User: How can a nanobody grip a site that mixes exposed backbone, oily side chains and scattered charges? The target is large ribosomal subunit protein uL23 from Sulfolobus acidocaldarius.

Target sequence: MIIKEFLATEKAVKLIESQNTLTIIVNRNTTKKDIKNEVEKLFSVKVEKINTLITPKGEKKAYVKLKQEYKASDVAHKLGML

Starting nanobody: EVQLVESGGGLVQPGGSLRLSCAASGFSLGGDNKIHWVRRAPGKGEELVARIILANGDTYYADSVKGRFTISADISKNTAYLQMNSLRVEDTAVYYCARYLRIPLPGGGPVLRIHWGQGTLVTVSS

Folding the sequences together gives this model.
């Protein structure tokens, strides 16, 4: 399993609502292809795009935008995030 | 050390039943914990099957299992369960238990952190 955390900060929640985007933490070695495959399969969604950066702690933060047919808020509900 | 150990998997005929167990150690089940059952089948990938929020007992089920599967927990045994009834060949998978915990972090949090079990195999076939 490649996903370590989902961020639930105020900014991350706003991205869910306004940008249809989940914010996750994965291992530094994890590729965008791996993240796409994991998220699409785990939640039965399609990903539009992924942007990544390396945090100061050396982890990879990913912004995962879902295709418009899918709502990131529904994924957050499935996780019990809110 | 936080550990989740799944058990109760096996071979069962279509229409049969199994109960999976997720024994927790290193933390007390209940409170802010959320327990998820996720299954991984070859060719289908991972699917969130069911989730329980221990604080209030709220449950979620994937449409593929509604009416057939029931998630529960017994806090006195520190164990979560997945009762699987009316099993179908399509339910064949490795079933994982996962703990999701909301952790407030200064400057970066809160986050929803995940601890995974090792999985138990369920095979549904004639």
């Amino acid at each position: 399993m490649i996903i370590k955390e989902f961020l639930a900060t105020e900014k991350a929640v706003k991205l869910i609502e306004s940008q249809n985007t989940l914010t996750i933490i994965v291992n530094r070695n994890t590729t965008k292809k791996d993240i796409k495959n994991e998220v699409e399969k785990l939640f039965s969604v399609k990903v539009e795009k992924i942007n990544t950066l390396i945090t100061p702690k050396g982890e990879k933060k990913a912004y995962v935008k879902l295709k418009q047919e899918y709502k990131a808020s529904d994924v957050a509900h499935k996780l019990g995030m809110l | 050390e936080v550990q989740l150990v799944e058990s109760g998997g096996g071979l069962v005929q279509p229409g049969g039943s199994l109960r999976l167990s997720c024994a927790a150690s290193g933390f007390s089940l209940g409170g802010d914990n959320k327990i998820h059952w996720v299954r991984r089948a070859p060719g289908k990938g991972e699917e969130l099957v069911a989730r329980i929020i221990l604080a209030n007992g709220d449950t979620y089920y994937a449409d593929s299992v509604k009416g057939r599967f029931t998630i529960s927990a017994d806090i006195s045994k520190n164990t979560a369960y997945l009762q699987m009834n009316s099993l179908r060949v399509e339910d064949t998978a490795v079933y994982y238990c996962a703990r999701y915990l909301r952790i407030p972090l200064p400057g970066g949090g809160p986050v929803l952190r995940i601890h995974w079990g090792q999985g138990t195999l369920v095979t549904v076939s004639s």

Expert: It has to cover the oily groups while replacing the hydrogen bonds that the backbone makes with water. At the start, CDR3 pairs with the target strand from K4 to A8, while CDR1, CDR2 and the framework meet the helix ends around target L42 and L79. All structures and binding outcomes here are computed, with nothing measured. Numbering is sequential along each chain and follows no antibody scheme.

User: Call the best design so far the template. How does R51W/R102W change affinity?

Expert: It probably leaves affinity about level, so the template stays. In CDR3, W102 lies against target A8, G80 and M81, where arginine only grazes M81. In CDR2, W51 loses the hydrogen bond to the backbone of target K78, and binder H36 lets go of target L79. Gains and losses may cancel.

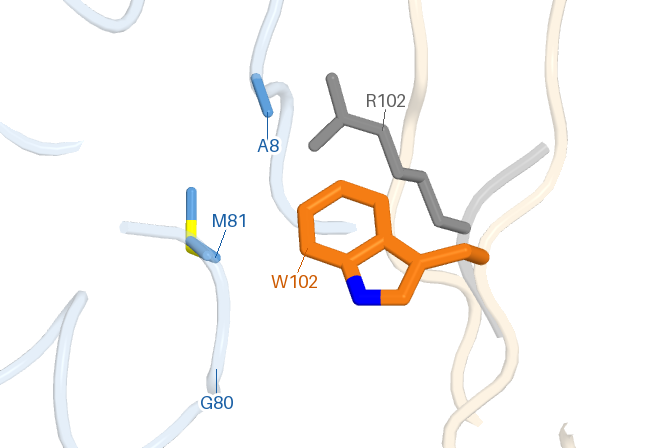
R102W beside target A8, G80 and M81, with the old side chain gray, the new one orange and target residues blue. These views use one predicted model apiece and draw its polar contacts as dashes; the description keeps to bonds found in a majority of the models.

User: Is it correct that the G109T/P110L variant outperforms the template?

Expert: No, it is predicted to underperform badly. In the template, CDR3's G109 skims target T9, and P110 rests on target A8 and T9, pairing with their backbone. The variant has no reliable placement, so contacts cannot show which substitution is responsible.

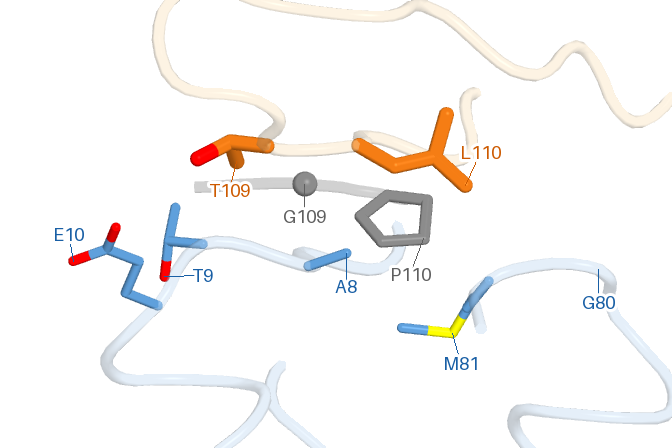
G109T/P110L near target A8, T9 and M81, with the old binder laid onto the new pose.

User: True or false: R102M would boost affinity.

Expert: True, predicted affinity rises, and this variant becomes the template. Where arginine hardly reaches target M81, methionine nestles against both M81 and A8. A flexible, uncharged side chain plausibly suits this nonpolar patch.

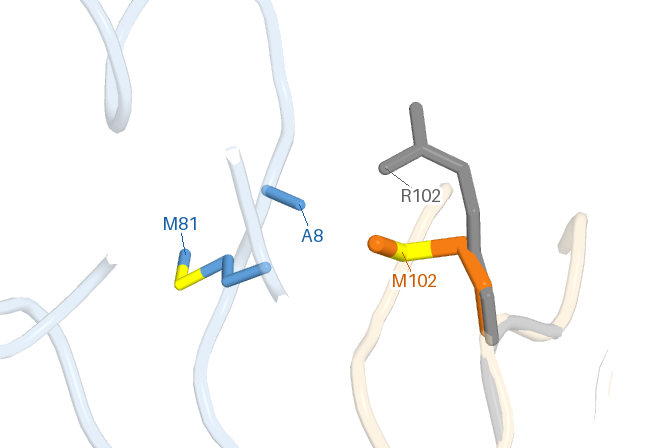
R102M beside target A8 and M81.

User: Can you tell me whether V111R/I114Q damages the interface?

Expert: Yes, binding likely suffers. In CDR3, R111 keeps valine's contacts with target E5 and L7 and adds salt bridges to target E5 and E59. But Q114 trades isoleucine's packing on target I3, K4 and F6, and its backbone pairing with K4, for a hydrogen bond to the I3 backbone. That loss may outweigh the salt bridges, though neither substitution is tested alone.

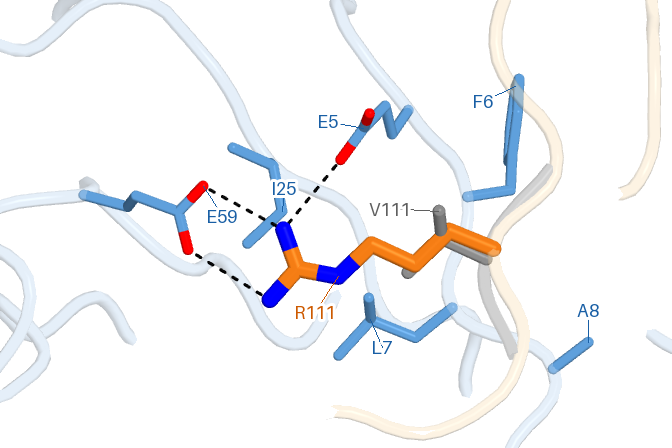
V111R among target E5, L7, I25 and E59.

User: Is K34N an upgrade over the template?

Expert: No, it is a predicted sideways move and is not kept. This CDR1 residue exchanges contact with target G80 for a hydrogen bond to the backbone of target L79, apparently an even trade.

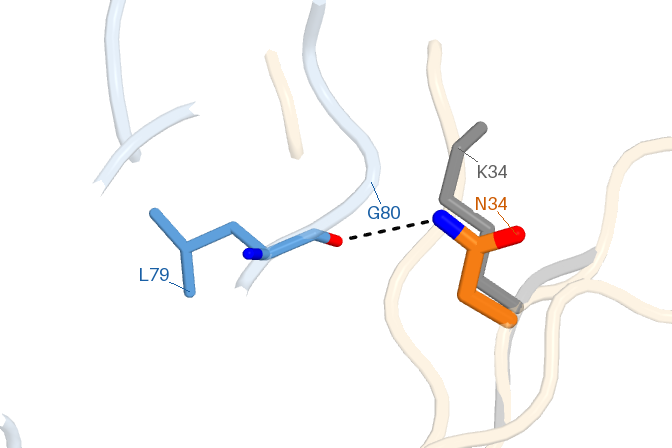
K34N beside target L79 and G80.

User: Would I regret ordering P110L/I114W?

Expert: Probably, as computed binding gets far worse. P110 and I114 hold opposite ends of the paired strand, at target A8 and K4, and the variant finds no convincing way to dock. Tryptophan may be too bulky for isoleucine's place, but P110L could also be responsible.

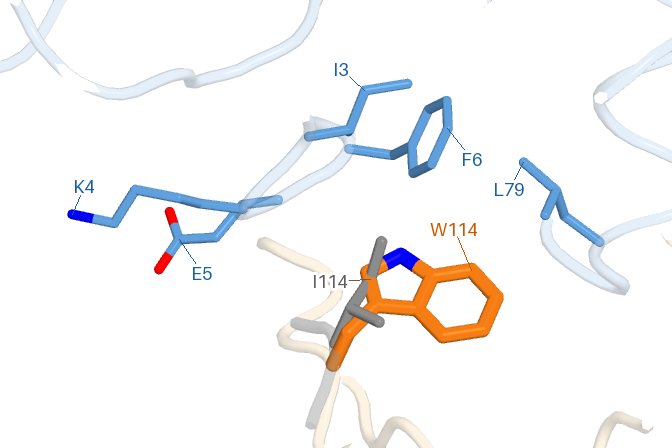
I114W near target I3, K4, F6 and L79.

User: How does G109Y/V111K change affinity?

Expert: It probably lowers it sharply. The template's V111 lies across target E5 and L7, with G109 just reaching target T9. The variant's position is too uncertain to assign contacts. The loop may need glycine's flexibility, valine's preference for strands, or both.

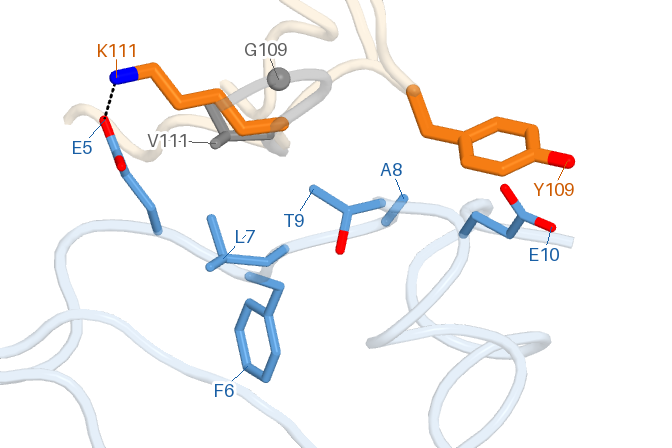
G109Y/V111K along target E5 through E10.

User: Is it correct to say that G109Q/P110N outperforms the template?

Expert: No, it is expected to underperform. N110 keeps proline's backbone bonds to target A8 and T9, and Q109 stays as peripheral as glycine. Binder M102 slips off target M81, but the contacts at the substituted positions do not explain the decline.

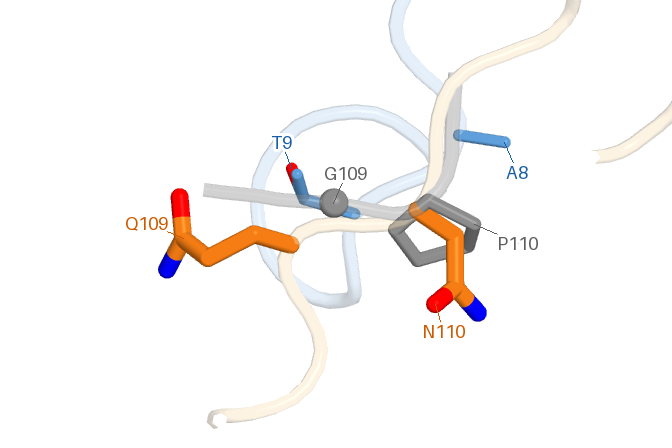
G109Q/P110N beside target A8 and T9.

User: True or false: K34R/P110Y would boost affinity.

Expert: True, modelled affinity rises greatly, and both substitutions join R102M in the template. R34 keeps lysine's contact with target G80 and adds a hydrogen bond to its backbone. Y110 holds on to target A8, gives up the backbone bond to T9 and gains a hydrogen bond to the backbone of target M81. Binder M102 loses its packing, and binder L112 leaves target F6. Long polar side chains that reach exposed backbone seem to more than compensate, though neither can take sole credit.

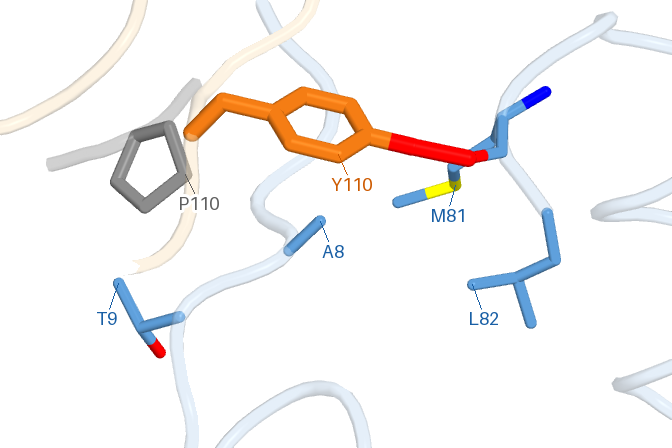
P110Y beside target A8, T9, M81 and L82.

User: Does Y110P/R113Y damage the interface?

Expert: Yes, binding likely suffers heavily. Proline regains the backbone bond to target T9 but forfeits the one to M81. Further along CDR3, Y113 still touches target E5 but cannot form arginine's salt bridge. Both losses may contribute.

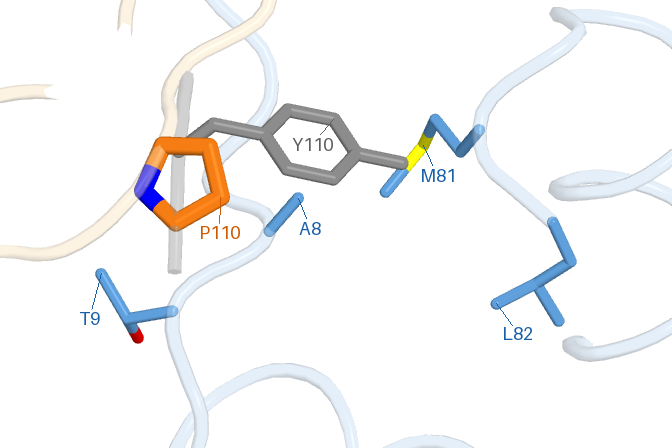
Y110P beside target A8, T9, M81 and L82.

User: Is D58S/R113Q an upgrade?

Expert: No, it is a predicted downgrade. Position 58 in CDR2 has no lasting target contact with either side chain. Q113 loses the salt bridge and only brushes target K4 and E5, which makes it the likelier cause.

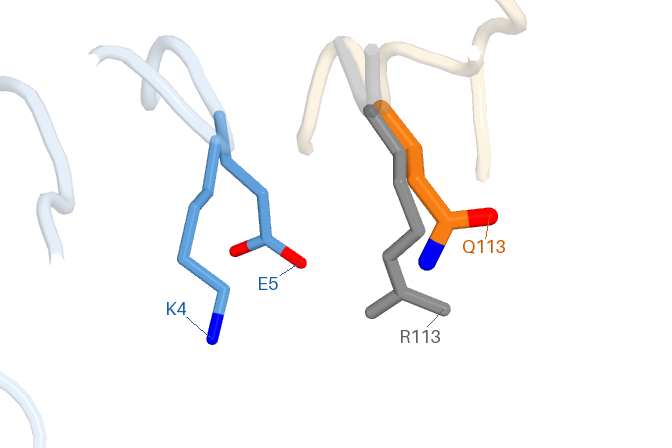
R113Q beside target K4 and E5.

User: Would I regret ordering R113Q alone?

Expert: Probably, since modelled binding falls here too. Glutamine touches target E5 without pairing charges, while binder R34 and L112 lose their packing on target G80 and M81, respectively. The decline therefore does not require D58S, and the missing positive charge is a plausible reason.

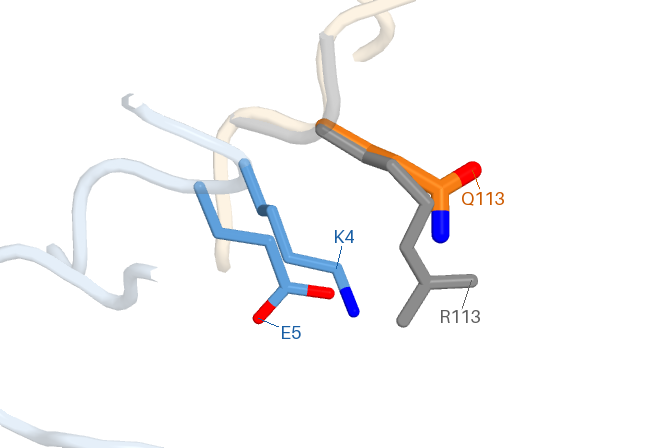
R113Q as a single substitution, beside target K4 and E5.

User: What does V111L do to affinity?

Expert: It probably lowers it slightly. Leucine covers target E5 and L7 as valine does, but binder R113 now sits near the like-charged target K57, and framework Y96 leaves target M1. The longer side chain may shift the fit a little.

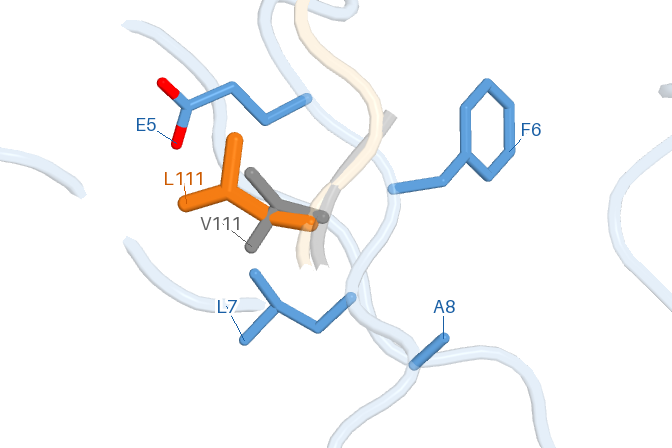
V111L against target E5 through A8.

User: Is it correct that V111Y outperforms the template?

Expert: No, it falls far short in the predictions. Tyrosine also contacts target E5 and L7, but binder Y110 loses its packing on target A8 while gaining a backbone bond to T9, and binder I53 leaves target G80. Taken with leucine, this suggests that extra bulk here unsettles other contacts.

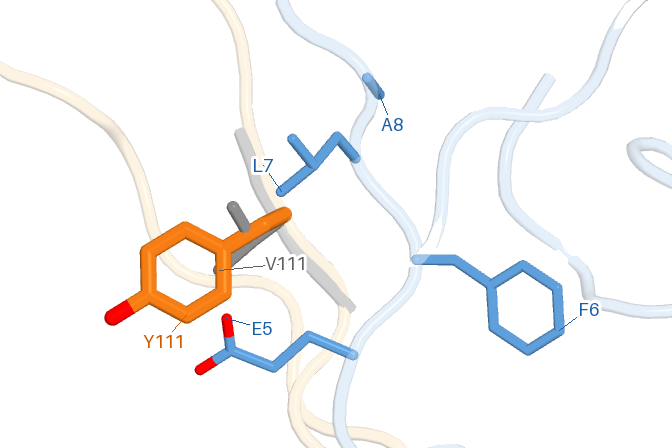
V111Y against target E5 through A8.

User: True or false: R34I/L112H would boost affinity.

Expert: False, expected affinity goes down. I34 still touches target G80, but its side chain cannot supply arginine's hydrogen bond. In CDR3, H112 retains leucine's backbone pairing with target F6 and its contact with M81, though it puts a polar ring in oily surroundings. Framework E46 and L48 also lose their backbone bonds to target L42. Either substitution could be the cause.

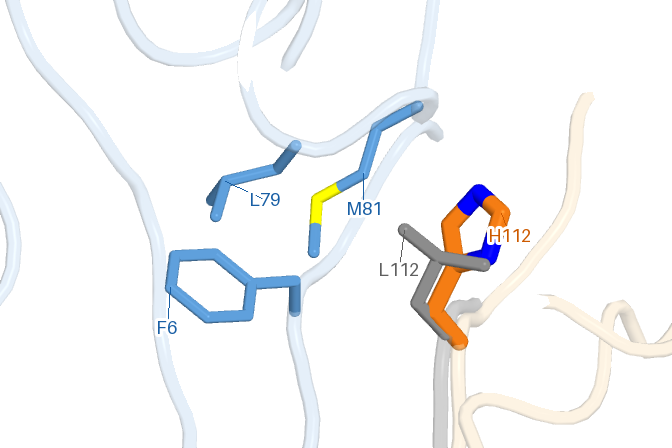
L112H among target F6, L79 and M81.

User: Can you tell me whether R113E damages the interface?

Expert: Yes, binding likely weakens. The salt bridge to target E5 gives way to two neighbouring negative charges, and binder V111 loses contact with E5. Since neutral glutamine also does worse, losing the attraction may matter more than adding repulsion.

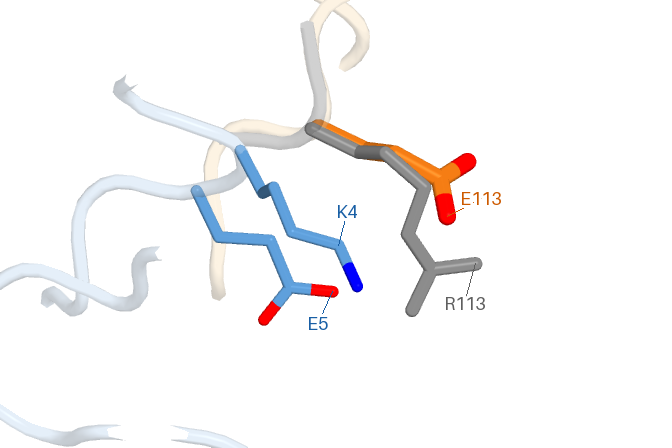
R113E beside target K4 and E5.

User: Is N33D/I53V an upgrade over the template?

Expert: Yes, it is a predicted upgrade, and both substitutions are kept. Position 33 in CDR1 makes no persistent target contact before or after. In CDR2, the shorter V53 only skims target G80, which isoleucine rests against. These contacts do not explain the gain.

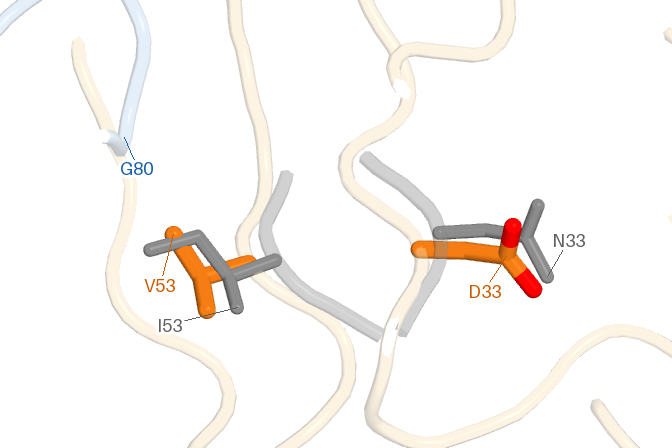
N33D/I53V shown with target G80.

User: Which design comes out best overall?

Expert: The variant carrying N33D/K34R/I53V/R102M/P110Y is predicted to bind far better than the start, with a confidently modelled interface.

Its sequence: EVQLVESGGGLVQPGGSLRLSCAASGFSLGGDDRIHWVRRAPGKGEELVARIVLANGDTYYADSVKGRFTISADISKNTAYLQMNSLRVEDTAVYYCARYLMIPLPGGGYVLRIHWGQGTLVTVSS

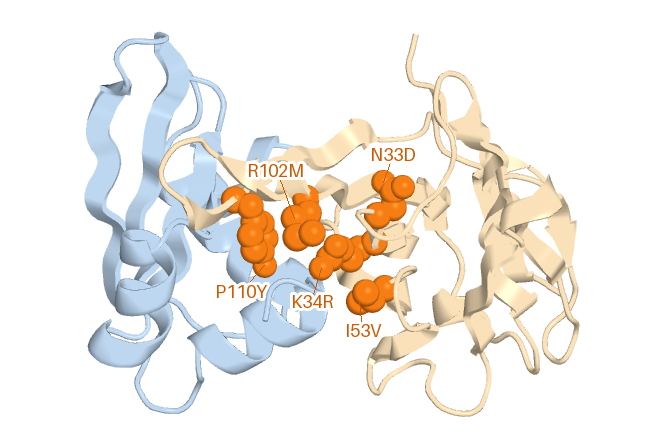
The whole final complex, with the target pale blue, the binder pale orange and side chains that differ from the start as orange spheres.

User: What does this target want from a binder?

Expert: The predictions favor a CDR3 whose positions 110, 112 and 114 pair with the backbone of target A8, F6 and K4. Along that strand they favor compact valine at 111, arginine at 113 facing target E5 and, on evidence from paired substitutions only, nonpolar side chains at 112 and 114.

Near the target's C-terminus, they favor side chains that hydrogen-bond to backbone: binder R34 and Y110, introduced together, reach target G80 and M81, while binder H36 and R51 reach target H77 through L79. Methionine at 102 helps when introduced, though its packing is later lost, and D33 with V53 helps for unclear reasons. Framework V38, L48, Y96 and W116 cover the oily patch of target M1, L42 and F43.

The predictions argue against enlarging position 111 or removing the positive charge at 113. Replacing G109 or I114 also looks risky, since every variant that does so fares worse, although each carries a second substitution.